Editing a nanobody against an antibiotic biosynthesis monooxygenase

The surface this nanobody covers is made of a helix and the beta strand that follows it, both rich in alanine and glycine, with a few residues from nearby parts of the chain. It belongs to an antibiotic biosynthesis monooxygenase from Actinomycetota, possibly a single domain of the protein. Every structure and binding effect described here is computed, and none is measured.

Target sequence: MSGRIMFATMKTQPGKRAALVEAFAQMFESAAGEDGTLAYVLVEADDDPDTLYMWEHYTDQAAMDTHMASDALAALHGALGEYLADGGAVTGTIVRSI

Starting nanobody: QVQLQESGGGTVQPGGSLKLSCSAAPELSSNIYLWGWFRQAPGQEREFVAGIRVIGGTPYYADSVKGRFTISRDNAMNAVYLQMNSVKAEDTAVYYCAAFVIWRDGSVMSFRWYWGQGTQVTVSS

The predicted pose of the binder on its target:
């Protein structure tokens, strides 16, 4: 069984990490209802108060595309403009897990 | 170098209309995923006003401007617009154009918001 993984690093505006975490609350409610979203994990970096990580696991590319097109993600875009500065992501396919 | 350039700001009477424009430098044009307008009044934090996706064109608005402002874009001109109707004193602010840009190289992505320098809108009688 293959799945699609996205691992993202988000750099927030100074002092805005907690606000961005709060803004994600509705996105997590929506993601919990997405059958193809198998994991959605937001992580605060230990050693950088302005960095968040995101781990996302989807059943396939279509599931990832569904998430990216969701109304909840669209609603988050304003908060991203206010709190996020930049970032990056990588994607891949699981070859082994436990 | 200036990556986003706003125009169209100025003074307008309450109840009046004003149209803001913003264009992106050519090197950004094919990588913009979302346009946005944000504003900042004196002593306030910058706040979201409106956004529009480049693909699909679905607009999104802050509650405070719904029904009064309309965002649109012109992909051929690499431009986004904000039509401000029925303006109120509370709309007085510096308005910033913003673009969410994604560069993709295979499975690796980087993303960043680009911001214009801002254009002043003043609503006064």
């Amino acid at each position: 069984m293959s799945g699609r993984i996205m691992f993202a690093t988000m750099k927030t505006q100074p002092g805005k990490r907690a606000a961005l975490v709060e803004a994600f609350a509705q996105m997590f409610e929506s993601a919990a209802g997405e059958d193809g979203t198998l994991a959605y994990v937001l992580v605060e970096a230990d050693d950088d108060p302005d960095t968040l990580y995101m781990w996302e696991h989807y059943t396939d590319q279509a599931a990832m595309d569904t998430h990216m097109a969701s109304d909840a993600l669209a609603a988050l875009h304003g908060a991203l403009g206010e709190y996020l500065a930049d970032g990056g992501a990588v994607t891949g396919t699981i070859v082994r897990s436990i | 170098q200036v990556q986003l350039q706003e125009s169209g700001g100025g003074t307008v009477q309450p109840g009046g209309s004003l149209k803001l424009s913003c264009s992106a430098a050519p090197e950004l044009s094919s990588n913009i995923y979302l346009w946005g307008w944000f504003r900042q009044a004196p002593g306030q934090e910058r706040e979201f006003v409106a956004g529009i996706r480049v693909i699909g064109g679905t607009p999104y608005y802050a509650d405070s401007v719904k029904g009064r402002f309309t965002i649109s874009r012109d992909n051929a001109m690499n431009a986004v617009y904000l039509q401000m109707n029925s303006v109120k004193a509370e709309d007085t602010a510096v308005y910033y154009c913003a673009a969410f840009v994604i560069w993709r190289d295979g499975s690796v992505m980087s993303f960043r918001w680009y911001w214009g320098q801002g254009t002043q809108v003043t609503v006064s009688s």

Residues are numbered sequentially along each chain, with no antibody numbering scheme. At the start, the binder's CDR3 runs along the target strand from Ala85 to Thr91, making backbone hydrogen bonds. CDR1, CDR2 and several framework residues face the helix from Ala74 to Glu82. Each round applies edits chosen by a script to the best design so far, called the parent, and is compared with it.

Round 1, L34F+R53L, brings a predicted gain. In CDR1, Phe34 rests against the target's His77 as leucine did, but now offers it an aromatic ring. In CDR2, Arg53 only grazed the target's Met68, Ala69, Ser70 and Ala74, whereas Leu53 settles against Ala74, whose methyl group suits a nonpolar partner. The binder's Tyr33 and Phe100 also reach His77, while its Val108 leaves the target's Val90. Either edit could be responsible, and both enter the parent.

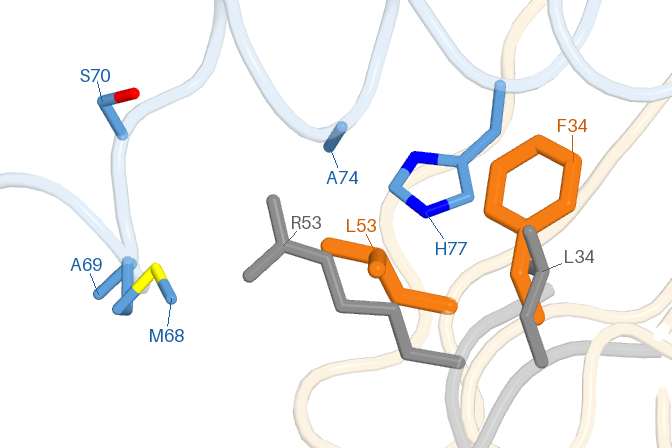
L34F+R53L near the target's Met68, Ala69, Ser70, Ala74 and His77, with old side chains gray, new ones orange and target residues blue. Here and below, any dashes link polar atoms that lie close in one sampled model; a bond that most other predictions lack is treated as absent in the text.

Round 2 tries F111T+R112Y, and the predicted loss is large. In the parent's CDR3, Phe111 lies against the target's Met10, Leu84, Asp86, Gly87 and Gly88, with a backbone hydrogen bond to Gly87, and Arg112 leans on Asp86. The pair of edits removes a broad ring from one position and a positive charge from the next. The model cannot place the variant reliably, so there are no new contacts to read, and the parent stays.

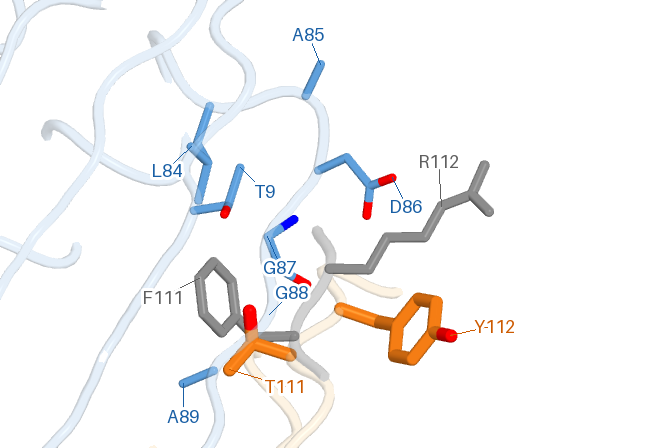
F111T+R112Y beside the target strand, including Asp86, Gly87 and Gly88.

With L53H in round 3, the nanobody is less likely to bind, by the model. Histidine fails to keep leucine's contact with the target's Ala74. The binder's Tyr60 also leaves Ala75 and its Ser107 loses a hydrogen bond to Thr91, although Val108 returns to Val90. A polar ring is probably a poorer match for this small nonpolar spot, and Leu53 is retained.

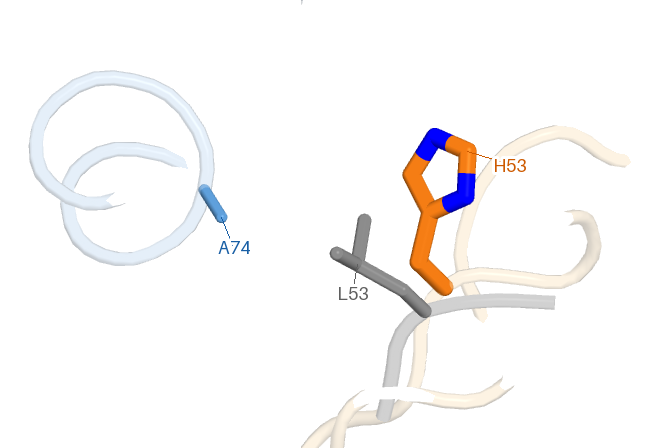
L53H with the target's Ala74.

Round 4 makes F111L alone, which is predicted to be very harmful. No dependable binding arrangement emerges, even though leucine is hydrophobic too. The target's Gly87 and Gly88 have no side chains and leave flat backbone exposed, which a phenyl ring can plausibly cover better than a branched chain can. The edit is dropped.

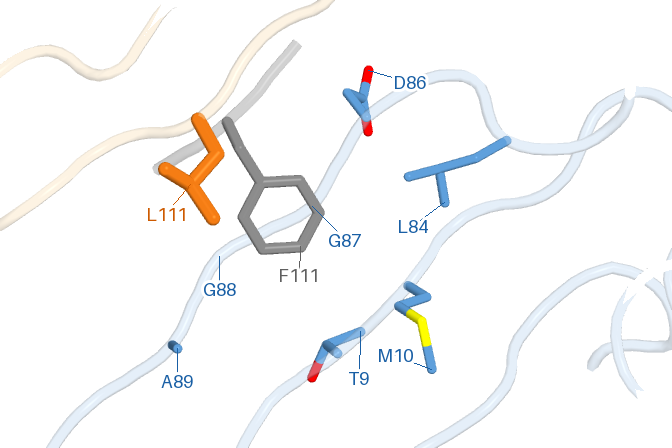
F111L laid onto the earlier design's pose, near the target's Met10, Leu84 and Asp86 through Ala89.

Round 5 combines L53M+I102V+S107G for a predicted gain. Met53 keeps the contact with the target's Ala74, and binder position 102, in CDR3, has no lasting contact before or after. Gly107 preserves the backbone-to-backbone hydrogen bond with the target's Thr91, so that link does not need serine's side chain. Elsewhere, the binder's Arg112 forms a salt bridge with Asp86 and its Trp113 reaches Leu84, while its Arg46 loses a hydrogen bond to Gly81. All three edits are carried forward, with no way to divide the credit.

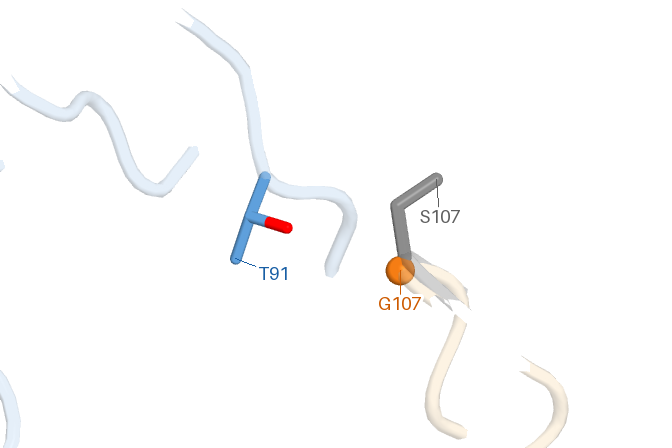
S107G next to the target's Thr91.

Y60I, in round 6, is predicted to be helpful. This CDR2 position touches the target's Ala74 and Ala75 with either side chain. A compact aliphatic group may fit those methyl groups more comfortably than tyrosine does, but the contacts themselves do not explain the gain. Ile60 joins the parent.

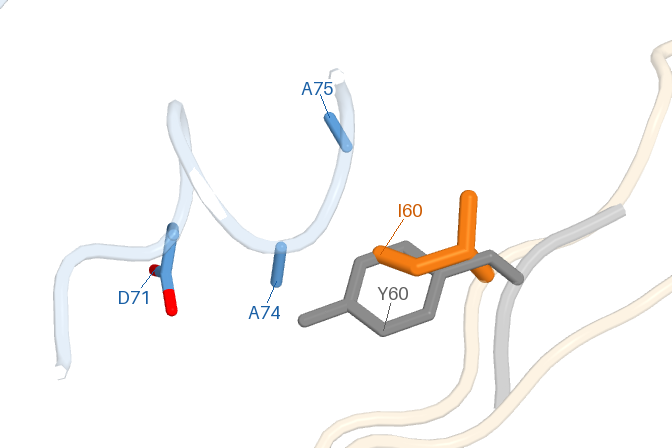
Y60I near the target's Asp71, Ala74 and Ala75.

Round 7, G107S+F111T+R112M, makes the design much less likely to bind, by the model. Ser107 bonds to the target's Thr91 just as glycine does. Thr111 keeps the backbone link to Gly87 and adds another hydrogen bond there, but gives up all of phenylalanine's packing, and Met112 loses touch with Asp86. The binder's Trp113 also loses its hydrogen bonds to Leu80 and Ala85. The damage probably comes from positions 111 and 112, and the new polar contact does not make up for it. None of the edits is kept.

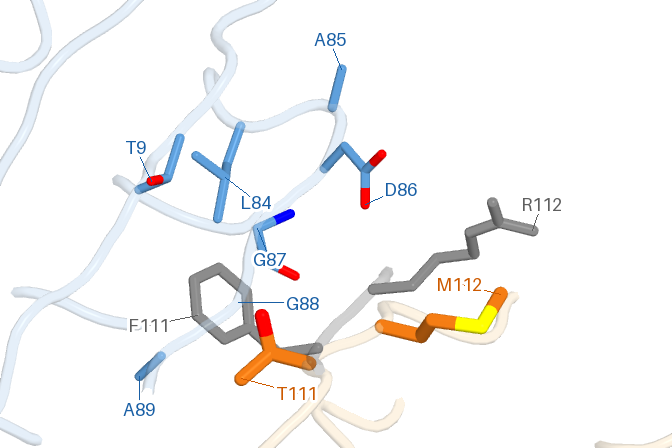
F111T+R112M along the target's Leu84 through Ala89.

In round 8, M53K+M109W gives a predicted loss. Lys53 still touches the target's Ala74 and gains a hydrogen bond to the backbone of Ala69, but lacks the His77 contact that Met53 makes in this parent. In CDR3, Trp109 keeps methionine's contacts with the target's Met6 and Ala89 and extends to Thr91. The binder's Trp113 gains His77 but loses its backbone bond to Ala85, and Val108 parts from Val90. The bulkier ring may disturb the strand pairing, or the charge may suit the helix poorly. Both methionines stay.

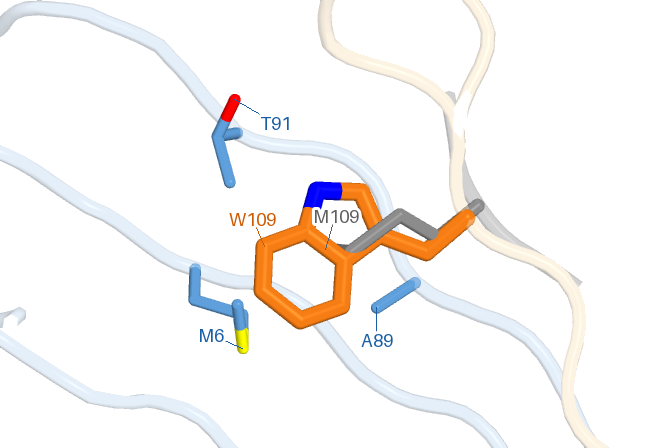
M109W among the target's Met6, Ala89 and Thr91.

R112E+W113S follows in round 9, with a large predicted loss. The parent's Trp113 bridges helix and strand, lying against the target's Leu80, Gly81 and Leu84 and hydrogen bonding to the backbones of Leu80 and Ala85. Serine is far too small to fill that space, and Glu112 would put a negative charge beside the target's Asp86. Both are plausible causes, but the model finds no trustworthy complex to inspect. The parent is unchanged.

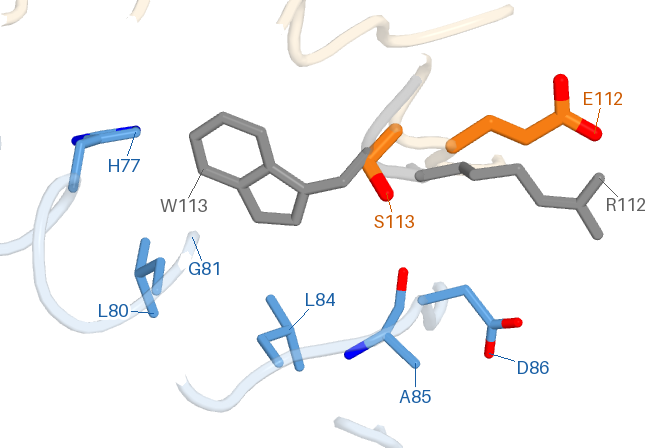
R112E+W113S laid onto the earlier design's pose, near the target's Leu80, Gly81, Leu84, Ala85 and Asp86.

Round 10 tests W113V, and it is predicted to be harmful. Valine holds none of tryptophan's contacts, and the binder's Phe111 pulls away from the target's Met10, Leu84 and Asp86. New contacts from the binder's Tyr33, Phe34 and Phe100 to the helix do not compensate. Tryptophan, which stays, seems both to grip the target and to help seat the nearby phenylalanine.

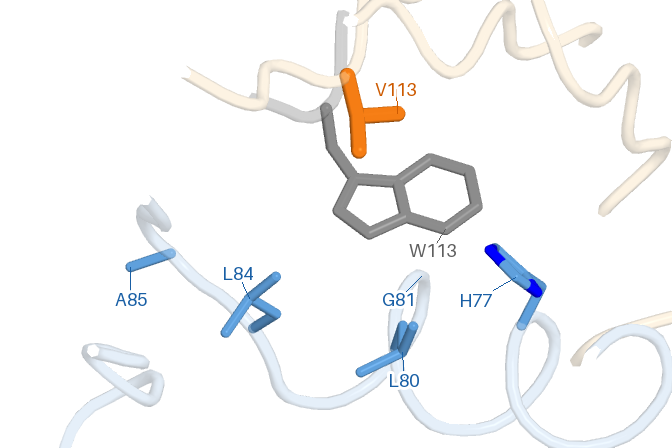
W113V facing the target's His77, Leu80, Gly81, Leu84 and Ala85.

The model rates F34V+R112L, round 11, as much less likely to bind. One edit shrinks the side chain that meets the target's His77, and the other removes the positive charge beside its Asp86. The variant's placement is too uncertain to show which matters more, and both are discarded.

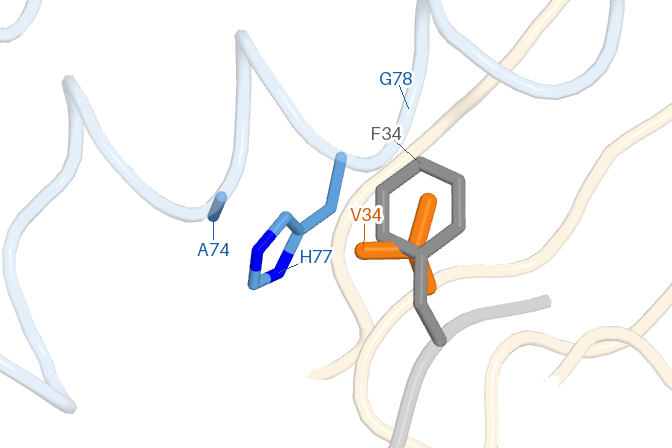
F34V near the target's Ala74, His77 and Gly78.

Round 12 brings G107M and a predicted loss. Where glycine hydrogen bonds to the target's Thr91, methionine only brushes Ala89, Val90 and Thr91. The binder's Met109 also loses the target's Met6. A longer side chain may keep this end of CDR3 from approaching the strand closely, so glycine remains.

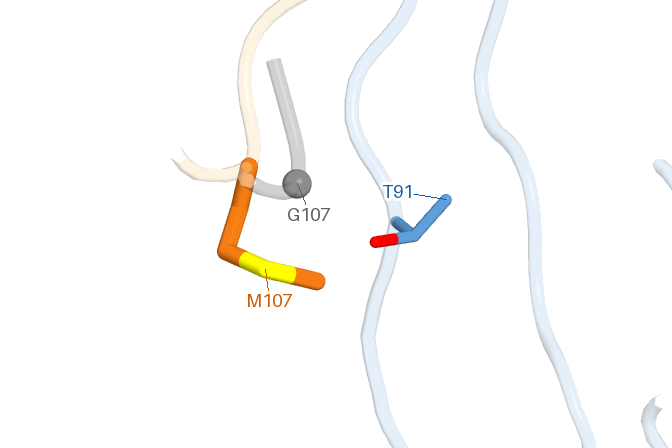
G107M next to the target's Thr91.

G107V, in round 13, is predicted to be harmful as well. Valine likewise trades the hydrogen bonding to the target's Thr91 for a faint touch along the strand. Since serine and glycine both support that bond, the position appears to need a very small residue, or a backbone shape that those two adopt more easily. The edit is not kept.

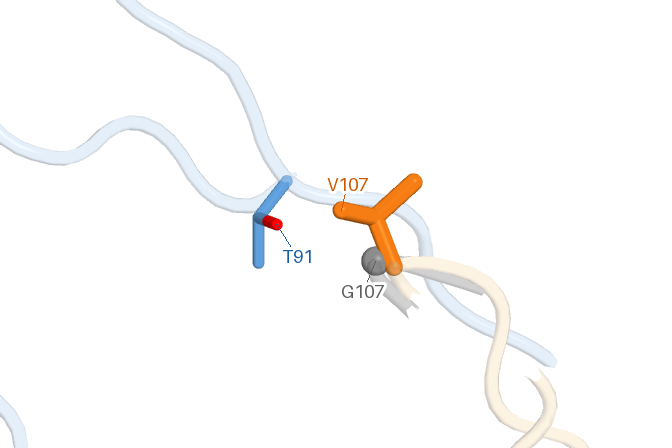
G107V next to the target's Thr91.

Round 14 makes G56S, and the design is more likely to bind, by the model. Neither residue at this CDR2 position holds a contact with the target, and the only other change is that the binder's Phe100 leaves His77. The contacts offer no explanation, though serine might restrain the loop's shape. Ser56 goes into the parent.

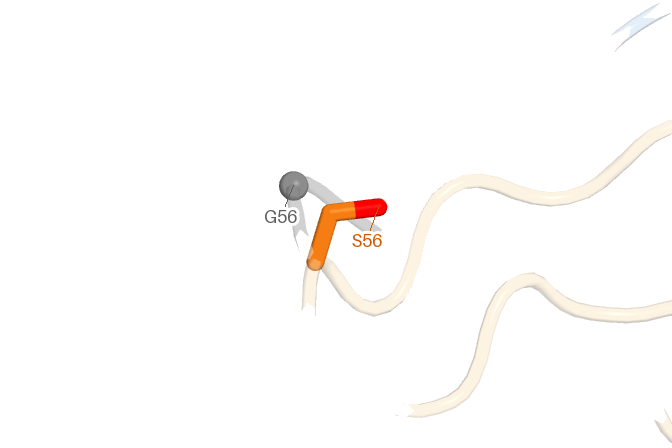
G56S, with no target residue close enough to be drawn.

For F34Q+G107H in round 15, the predicted loss is large. Glutamine replaces the ring against the target's His77 with a flexible polar chain, and histidine adds bulk where the binder's backbone meets Thr91. The model settles on no convincing complex. The result fits the earlier trouble with larger residues at 107, but the share due to Gln34 is unknown. The parent stands.

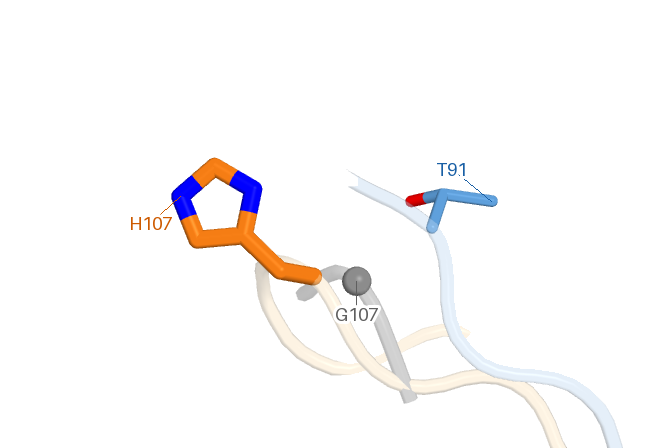
G107H beside the target's Thr91.

Round 16, F111W, is predicted to be very harmful. Tryptophan keeps the backbone bond to the target's Gly87 and still covers Asp86 through Gly88, but it touches Ala8 and Ala89 in place of Met10 and Leu84. The binder's Arg112 also loses its salt bridge to Asp86. Taken with the leucine result, this suggests that the site selects for phenylalanine's particular size and shape, and Phe111 is retained.

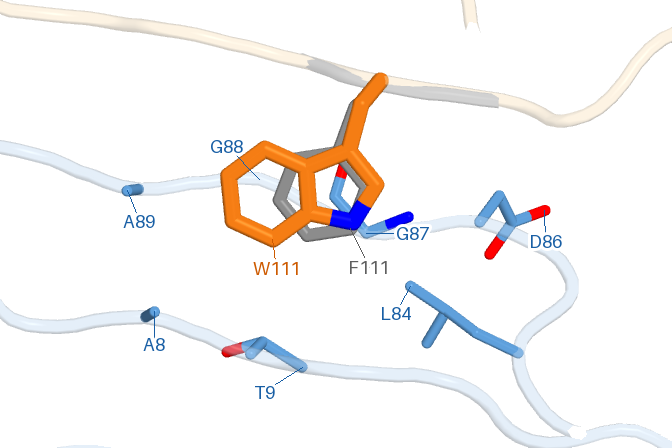
F111W near the target's Ala8, Leu84 and Asp86 through Ala89.

R112I, in round 17, produces a large predicted loss. Arginine both lies against the target's Asp86 and pairs with its charge, and isoleucine does neither. The binder's Tyr33 also loses His77. The salt bridge comes and goes between models of the parent, so arginine's reach may matter along with its charge. This single edit shows that the predictions depend on position 112 in its own right, and Arg112 stays.

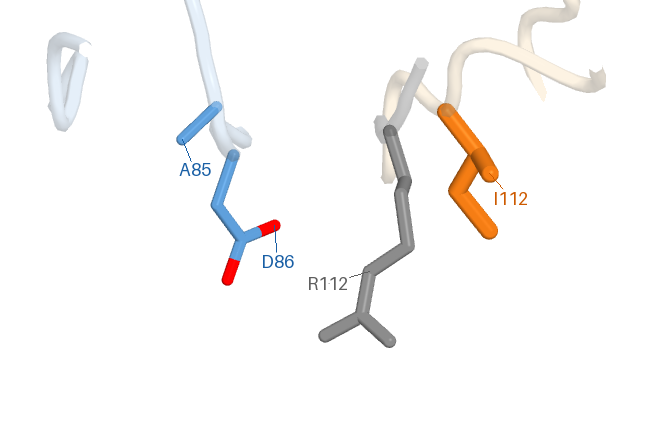
R112I with the target's Ala85 and Asp86.

The best design overall is the one from round 14, which differs from the start by L34F+R53M+G56S+Y60I+I102V+S107G. It is much more likely to bind than the starting nanobody, by the model, and its interface is predicted with confidence.

Final nanobody: QVQLQESGGGTVQPGGSLKLSCSAAPELSSNIYFWGWFRQAPGQEREFVAGIMVISGTPIYADSVKGRFTISRDNAMNAVYLQMNSVKAEDTAVYYCAAFVVWRDGGVMSFRWYWGQGTQVTVSS

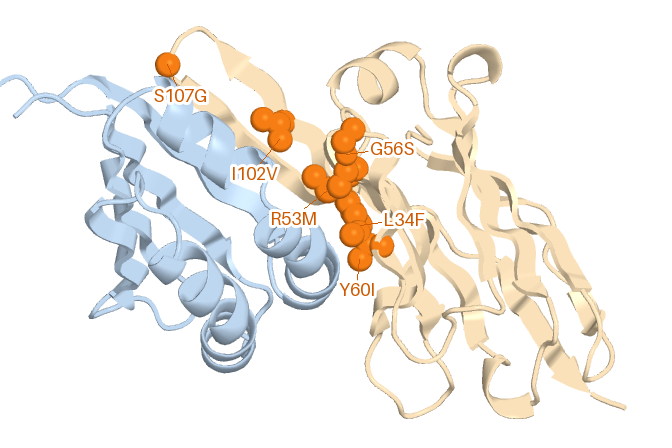
The whole final complex, with the target pale blue, the binder pale orange and side chains that differ from the start as orange spheres.

Against this target, the predictions favor a CDR3 that pairs with the strand through backbone hydrogen bonds, from binder positions 107, 109, 111 and 113 to the target's Thr91, Ala89, Gly87 and Ala85. Three neighboring binder residues appear to carry the interface: Phe111 over the flat glycine stretch and against Met10 and Leu84, Arg112 beside Asp86, and Trp113 between helix and strand. Every variant that altered any of them fared worse. Position 107 is best kept tiny, and methionine serves at 109.

Along the helix, the predictions favor aliphatic side chains at binder positions 53 and 60, facing the target's Ala74 and Ala75. Phe34 against His77 belongs to the best design, and so do Val102 and Ser56, though only the serine was tested alone. The framework's Phe38, Phe48 and Trp115 contact the helix and its Glu45 pairs with the target's Lys16, but these were never varied. The changes the predictions argue against are a smaller or larger side chain at 111, loss of the arginine at 112, a small residue at 113, bulk at 107, and histidine or possibly a charged residue at 53.